The binding site on this Post-SET domain-containing protein from Actinomycetota posed a problem of mixed chemistry. Hydrophobic side chains from a helix and neighboring strands lay among glutamates and arginines, so a binder had to cover a greasy surface while accommodating charges of both signs. All structures and binding effects described here were inferred by computation, and none was observed in an experiment.

Target sequence: MEAGQDWERKAFACECSDPSCRELVEITPDEHDFVRRVPNRRVVRVGHADYENERVLMEEPGRFQVVERF

Starting nanobody sequence: QVQLQESGGGLVQAGGSLRLSCAASGRTDRILAMGWFRQAPGKEREFVATIRWLGGSTYYTDSVKGRFTISRDNAKNTVYLQMNSLKPDDTAVYYCAAIVEYTSDYYSESEYNYWGQGTQVTVSS

This is the structural model for those sequences.
């Protein structure tokens, strides 16, 4: 019934604008694919959004934010 | 263009259970959250529960905590509201709603961009 269960989470690279960022975000592959279906959306660690060039659309506290580039 | 269709409403005795479903169709790739609001006769529509489409975090209004459970099935683009220990005060039209733009809270109607037509839930004494 439920999708996105903890046991299905995988580590994905934080997609923030810092090319040296080595942080990881734990989400399911289906969730990662879902975000990426919208070309200008990315998943980043909380606090890694570039507010000059991105809008935070939602946050899972302590885990990740979904951002959308201008 | 997201269409939302509720089902599962009906008449139930106090203490009973009911499960609502809401299927989303159309352009569902931008959904950020789905939730339920309700409106009793003569009252303002109020927030009941929501689930974030990514990450799965849930939020409930205080009067339903411990009795209602919201869940999602991303493969079917469907959200469910399991309602247990129903009370006459839960009598209302229940509306499914979806957020596609952004969310800064989860209870404001203005964040919800698309709405279903509503399903009646009646809890008798």
């Amino acid at each position: 019934m439920e999708a996105g269960q903890d046991w299905e989470r995988k580590a994905f690279a934080c997609e923030c604008s810092d090319p040296s960022c080595r942080e990881l975000v734990e989400i399911t592959p289906d969730e990662h694919d879902f975000v990426r279906r919208v070309p200008n959306r990315r998943v980043v660690r909380v606090g890694h959004a570039d507010y000059e060039n991105e809008r935070v659309l939602m946050e899972e506290p302590g885990r990740f934010q979904v951002v959308e580039r201008f | 263009q997201v269409q939302l269709q509720e089902s599962g409403g009906g008449l139930v005795q106090a203490g009973g259970s009911l499960r609502l479903s809401c299927a989303a169709s159309g352009r569902t790739d931008r959904i950020l959250a789905m939730g339920w609001f309700r409106q009793a006769p003569g009252k303002e529509r109020e927030f009941v529960a929501t689930i974030r489409w990514l990450g799965g975090s849930t939020y409930y209004t205080d009067s339903v905590k411990g009795r209602f459970t919201i869940s999602r099935d991303n493969a079917k683009n469907t959200v469910y509201l399991q309602m247990n220990s129903l009370k006459p005060d839960d009598t209302a039209v229940y509306y499914c709603a979806a957020i596609v733009e952004y969310t800064s809270d989860y209870y404001s109607e203005s964040e919800y961009n698309y709405w279903g037509q509503g399903t009646q839930v009646t809890v008798s004494s």

Residues were numbered sequentially along each chain, not by an antibody scheme. In the starting model, the nanobody's CDR2 loop met the target's helix and strands, CDR1 lay against target Val38, Arg41, Leu57 and Met58, and CDR3 paired its backbone with that of target Leu57. Each variant carried one nanobody edit and was compared with the current lead, initially the starting design.

The first edit, Trp53Tyr, replaced a CDR2 tryptophan that rested against Phe34 in the target's helix. The variant was disfavored by the calculation. It had no reliable binding pose, so its contacts could not be read, but the smaller, more polar ring may have covered Phe34 less well.

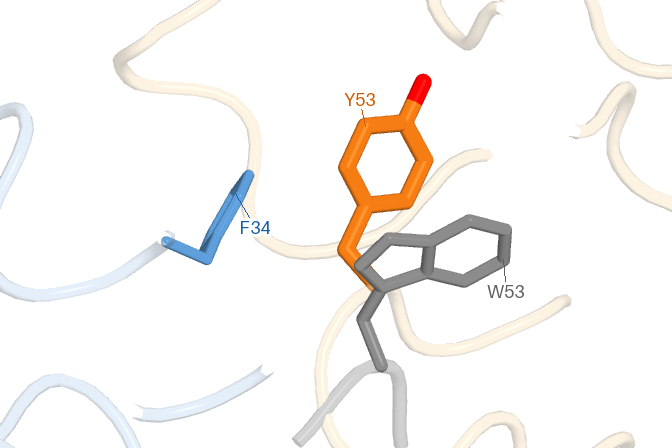
Trp53Tyr beside target Phe34, with the old side chain in gray, the new one in orange and the target in blue. Dashes in these pictures mark polar contacts in a single prediction; the text follows the consensus of the predictions, so the two can differ.

Trp53Ile put an aliphatic side chain at the same point of contact with target Phe34. This variant was expected to be a weaker binder, and its placement was also uncertain. Together, the two substitutions suggested that the broad indole surface offered something that neither a smaller ring nor hydrophobicity alone could supply.

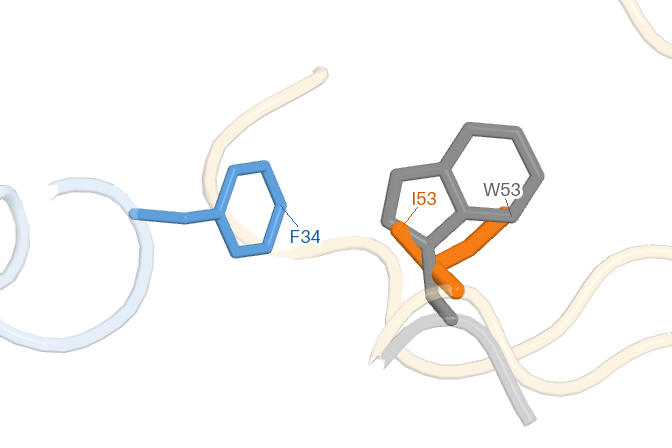
Trp53Ile with target Phe34.

Glu101Gln removed the charge from a CDR3 residue that only grazed target Leu57. The result was inferior by the score. No dependable pose emerged, and so slight an original contact did not explain the loss.

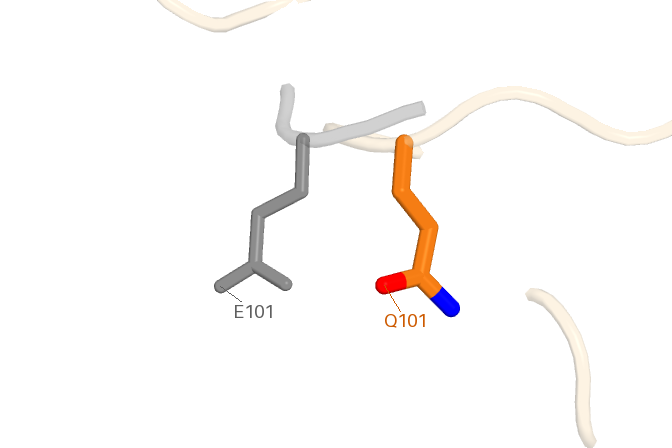
Glu101Gln, with no target residue near enough to be drawn.

In CDR1, Asp29Glu lengthened an acidic side chain that lay at the fringe of target Phe34, Val38 and Arg41. The calculation disfavored it and could not place the nanobody with confidence. The charge was conserved, which pointed tentatively to side-chain length or loop shape as the cause.

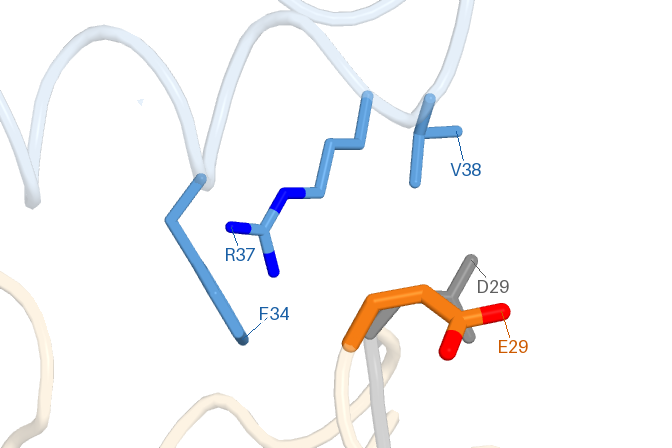
Asp29Glu, laid onto the earlier design's pose, with target Phe34, Arg37 and Val38.

Arg30Leu replaced a CDR1 arginine that lay against target Val38 and Arg41 and formed a salt bridge with Glu68, at the price of bringing its positive charge close to that of Arg41. The variant was expected to be a stronger binder and became the current lead. Leu30 kept the Val38 contact, and its backbone hydrogen-bonded to Arg41. Relief of the repulsion, with nonpolar packing preserved, probably outweighed the lost salt bridge.

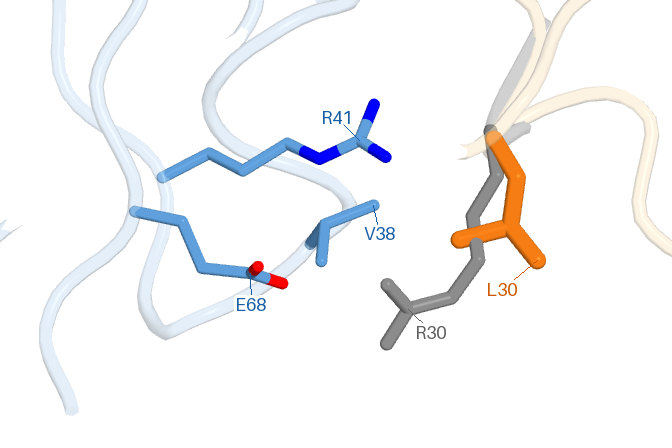
Arg30Leu with target Val38, Arg41 and Glu68.

Arg52Lys exchanged one basic residue for another in CDR2, where the arginine lay across target Met58 and Glu60. The score was essentially unchanged, and the current lead kept Arg52. Lysine made a salt bridge with Glu60 and a hydrogen bond to the Glu59 backbone but left Met58. In CDR1, Asp29 gained a backbone hydrogen bond to target Arg41, while Leu30 lost its contacts and Leu32 lost Met58. These gains and losses may have cancelled.

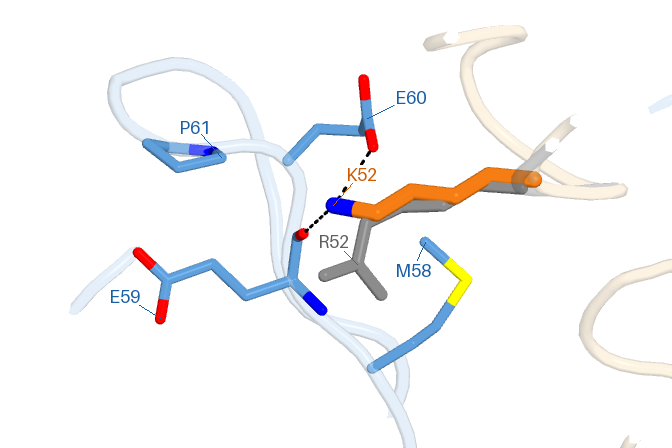
Arg52Lys with target Met58, Glu59, Glu60 and Pro61.

Leu30Tyr placed an aromatic ring where leucine touched target Val38 and bonded through its backbone to Arg41. The calculation had no clear preference, so Leu30 stayed. Tyrosine preserved both interactions, while nanobody Asp29 traded its packing on Val38 for a salt bridge with target Arg37. The position appeared to accept bulky, uncharged side chains of different shapes.

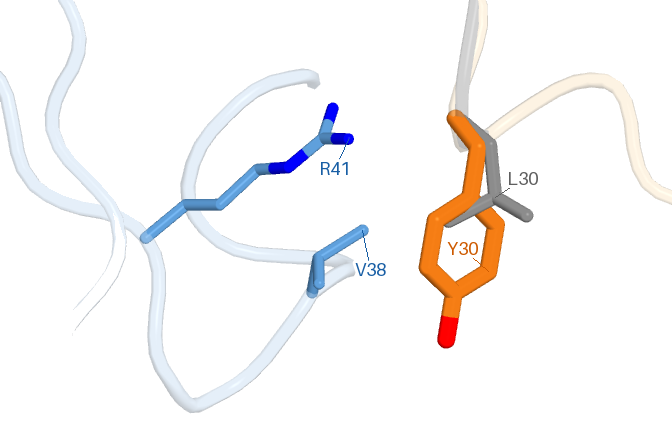
Leu30Tyr with target Val38 and Arg41.

Leu54Thr altered the CDR2 residue that sat between the target's helix and strands, touching Glu31, Phe34, Val35, Met58 and Phe64. This variant was expected to be a much weaker binder, and no trustworthy pose was found. A short side chain bearing a hydroxyl was probably a poor match for this largely nonpolar pocket.

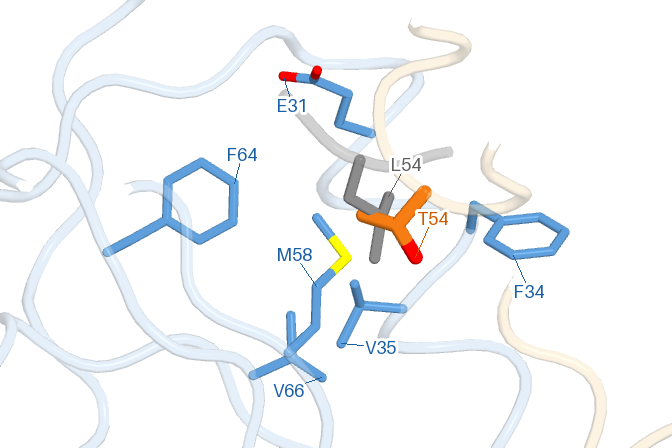
Leu54Thr with target Glu31, Phe34, Val35, Met58, Phe64 and Val66.

Leu54Ile kept the size of the side chain in that pocket but moved its branch point toward the backbone. It was far superior by the score and was carried forward into the current lead. Isoleucine retained target Phe34, Val35, Met58 and Phe64, no longer pressed on the charged Glu31, and reached Val66. Its shape seemed to direct the same hydrocarbon volume more fully onto the nonpolar lining.

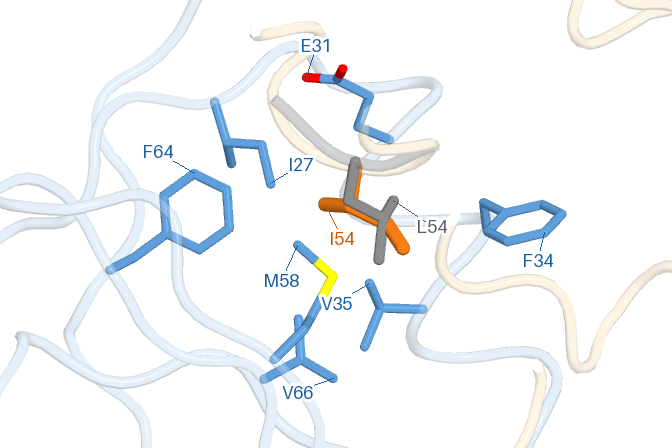
Leu54Ile with target Ile27, Glu31, Phe34, Val35, Met58, Phe64 and Val66.

Leu30Ser introduced a small polar residue in place of the leucine that engaged target Val38 and Arg41. The calculation strongly disfavored the change. Serine lost Val38 and the backbone hydrogen bond, remaining only marginally near Arg41, and nanobody Arg52 came away from target Met58. Removing the positive charge at position 30 was thus apparently insufficient without enough bulk to hold the loop against the target.

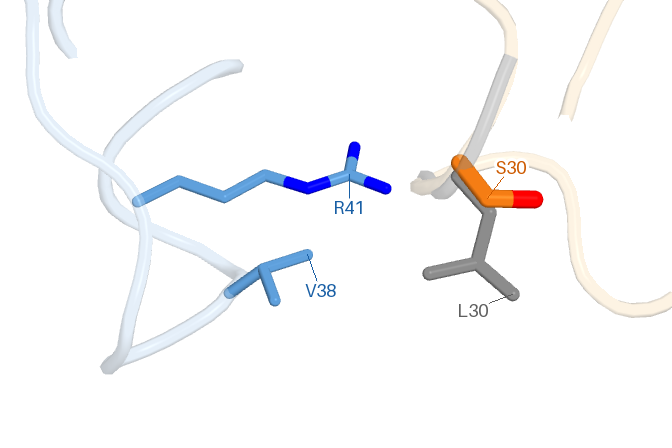
Leu30Ser with target Val38 and Arg41.

Ile54Val trimmed one carbon from the side chain that contacted target Phe34, Val35, Met58, Phe64 and Val66. The variant was markedly inferior by the score. Valine still touched Phe34, Val35 and Phe64 but fell short of Met58 and Val66. It shared isoleucine's branching, so the likely fault was an underfilled pocket.

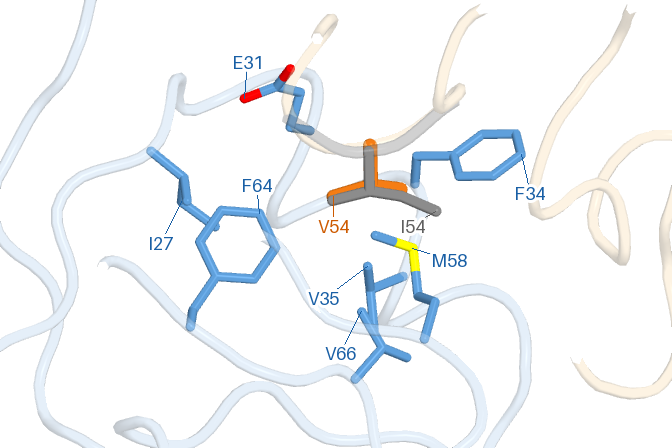
Ile54Val with target Ile27, Glu31, Phe34, Val35, Met58, Phe64 and Val66.

Gly55Trp added a large side chain to a CDR2 glycine whose backbone hydrogen-bonded to target Glu31 and Arg63. A much weaker binder was expected, and the model gave no credible pose. The close approach of the backbone probably left no room for an indole.

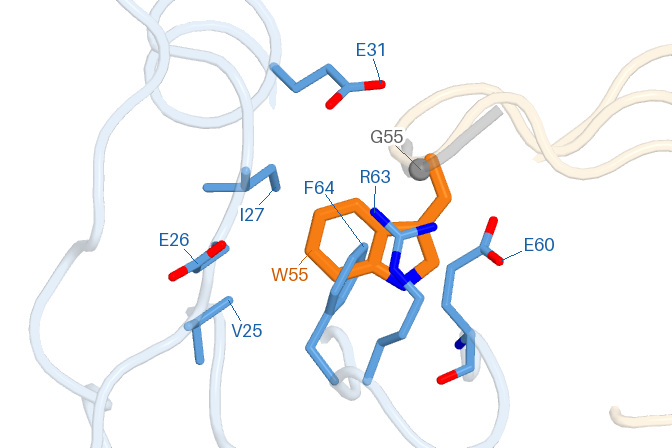
Gly55Trp, laid onto the earlier design's pose, with target Val25, Glu26, Ile27, Glu31, Glu60, Arg63 and Phe64.

Arg52Asn substituted a short, neutral amide for the arginine, which in the current lead lay on target Met58 and Glu60 and hydrogen-bonded to the Glu59 backbone. The calculation favored this variant, and it became the current lead. Asparagine kept the Met58 contact and the bond to Glu59, and added a hydrogen bond to Glu60. Since lysine's salt bridge had brought no net gain, compact hydrogen bonding seemed to suit this acidic strand better than a long, flexible cation.

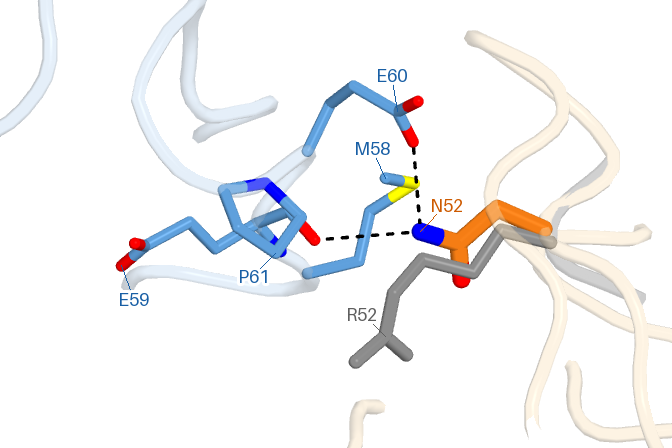
Arg52Asn with target Met58, Glu59, Glu60 and Pro61.

Thr28Val replaced a hydroxyl with a methyl group at a CDR1 position that only skimmed target Phe34. The two designs were about equal by the score, and Thr28 was retained. Valine remained just as peripheral, which probably left its added hydrophobicity with little to act on.

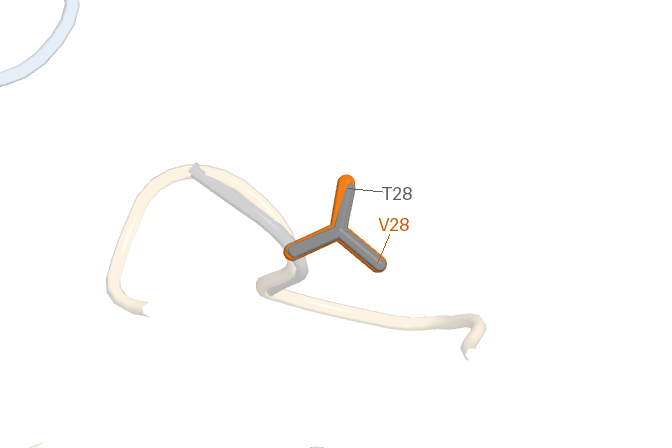
Thr28Val, with no target residue near enough to be drawn.

Gly55Ala added only a methyl group to the glycine whose backbone bonded to target Glu31 and Arg63. This edit was strongly disfavored by the calculation. The nanobody adopted a different pose in which those bonds were absent and alanine merely brushed Glu31, Phe34, Val35 and Met58. Even a minimal side chain appeared incompatible with the original fit, whether through crowding or through a backbone conformation suited to glycine.

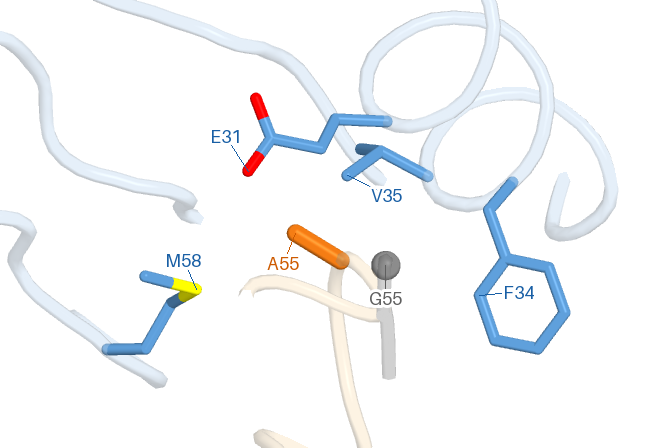
Gly55Ala, with the old binder laid onto the new pose, beside target Glu31, Phe34, Val35 and Met58.

Val100Glu introduced an acid at a CDR3 position whose backbone hydrogen-bonded to target Arg41. The variant was expected to be a far weaker binder. The glutamate formed no salt bridge with Arg41, and the backbone bond disappeared. Nanobody Glu101 gained a salt bridge with target Arg55, and Tyr102 reached Met58 and took over from Thr103 in pairing with the Leu57 backbone. This shift in register suggested that the edit had disturbed the loop's alignment along the target strand.

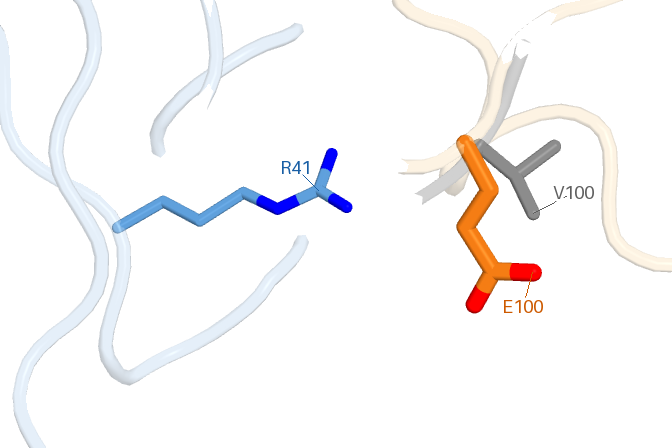
Val100Glu with target Arg41.

Gly55Met placed a flexible hydrophobic chain at the glycine that bonded to target Glu31 and Arg63. It was inferior by the score, and by a wide margin. In an altered pose, methionine lay against Ile27, Glu31, Val35, Met58, Phe64 and Val66, much of the pocket previously held by nanobody Ile54. That packing apparently could not compensate for the displaced loop and its lost backbone bonds.

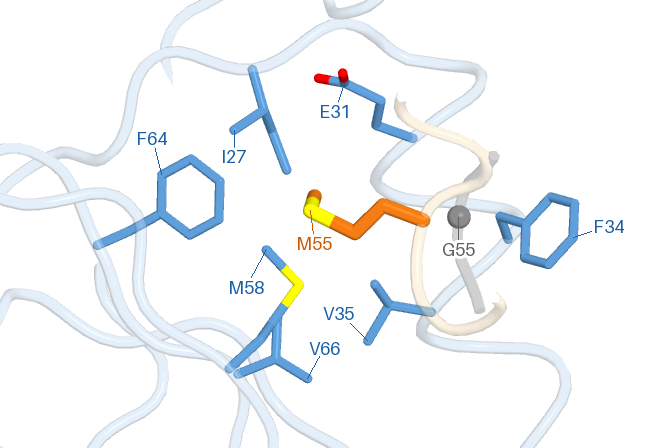
Gly55Met, with the old binder laid onto the new pose, beside target Ile27, Glu31, Phe34, Val35, Met58, Phe64 and Val66.

Ile54Leu restored the original residue in the current lead, where isoleucine now touched target Ile27, Phe34, Val35, Met58 and Phe64. The calculation disfavored the reversion heavily. Leucine gave up Ile27 and again pressed on Glu31. The preference for isoleucine therefore persisted alongside Asn52, supporting the inference that the pocket discriminated by shape as well as volume.

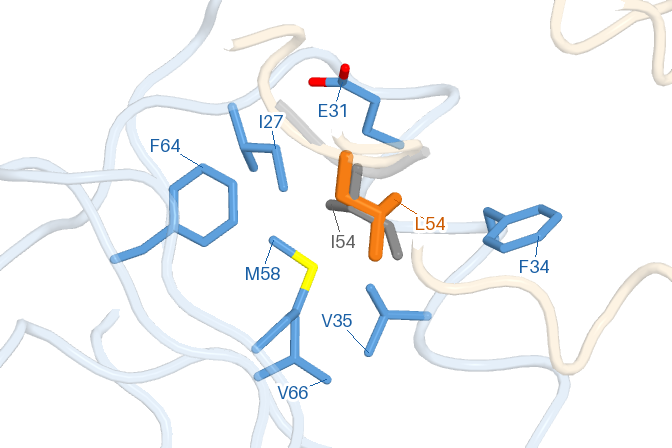
Ile54Leu with target Ile27, Glu31, Phe34, Val35, Met58, Phe64 and Val66.

Leu32Trp enlarged a CDR1 side chain that sat on target Leu57 and Met58. The resulting design was expected to be a much weaker binder and lacked a well-defined pose. The rigid indole was probably too bulky for the space against this strand.

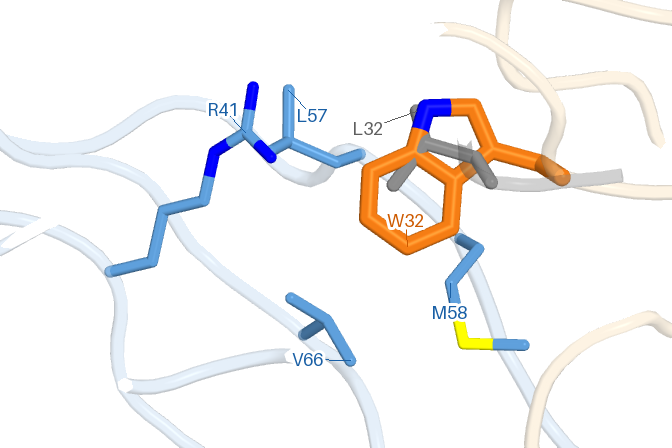
Leu32Trp with target Arg41, Leu57, Met58 and Val66.

The best design overall combined Arg30Leu, Arg52Asn and Leu54Ile. It was expected to be a far stronger binder than the starting nanobody, and its interface was modelled with confidence.

Final nanobody sequence: QVQLQESGGGLVQAGGSLRLSCAASGRTDLILAMGWFRQAPGKEREFVATINWIGGSTYYTDSVKGRFTISRDNAKNTVYLQMNSLKPDDTAVYYCAAIVEYTSDYYSESEYNYWGQGTQVTVSS

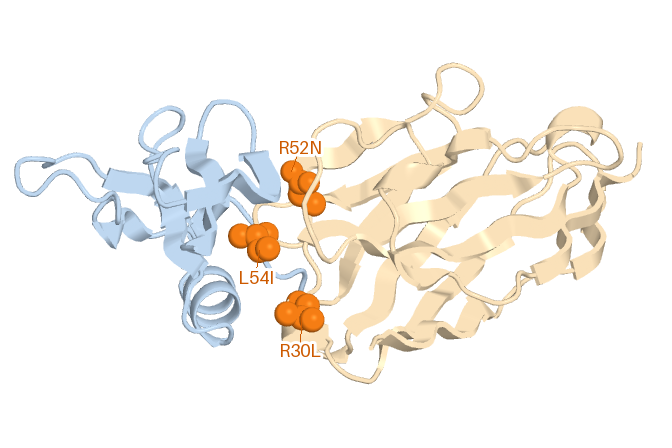
The final complex, with the target in pale blue, the nanobody in pale orange and the side chains that differ from the start as orange spheres.

The predictions favored an interface centered on CDR2, with isoleucine at nanobody position 54 filling the pocket formed by target Ile27, Phe34, Val35, Met58 and Phe64. Around it, they favored tryptophan at 53 against target Phe34, glycine at 55 for backbone bonds to Glu31 and Arg63, and a short amide at 52 facing Glu59 and Glu60. In CDR1, they preferred a bulky, uncharged residue at 30 near target Val38 and Arg41, and leucine over tryptophan at 32. The final model also relied on backbone bonds from nanobody Val100 to target Arg41 and from Thr103 to Leu57, together with the untested contacts of Ser57 with target Glu60, Tyr102 with Leu57 and framework Arg72 with Glu31.

The calculations argued against side chains at nanobody position 55, smaller, polar or differently branched residues at 54, smaller residues at 53, arginine or serine at 30, and an acid at 100. Even conservative edits to nanobody Asp29 and Glu101 were disfavored. Overall, the predictions rewarded close nonpolar fit and preserved backbone hydrogen bonds more than additional salt bridges.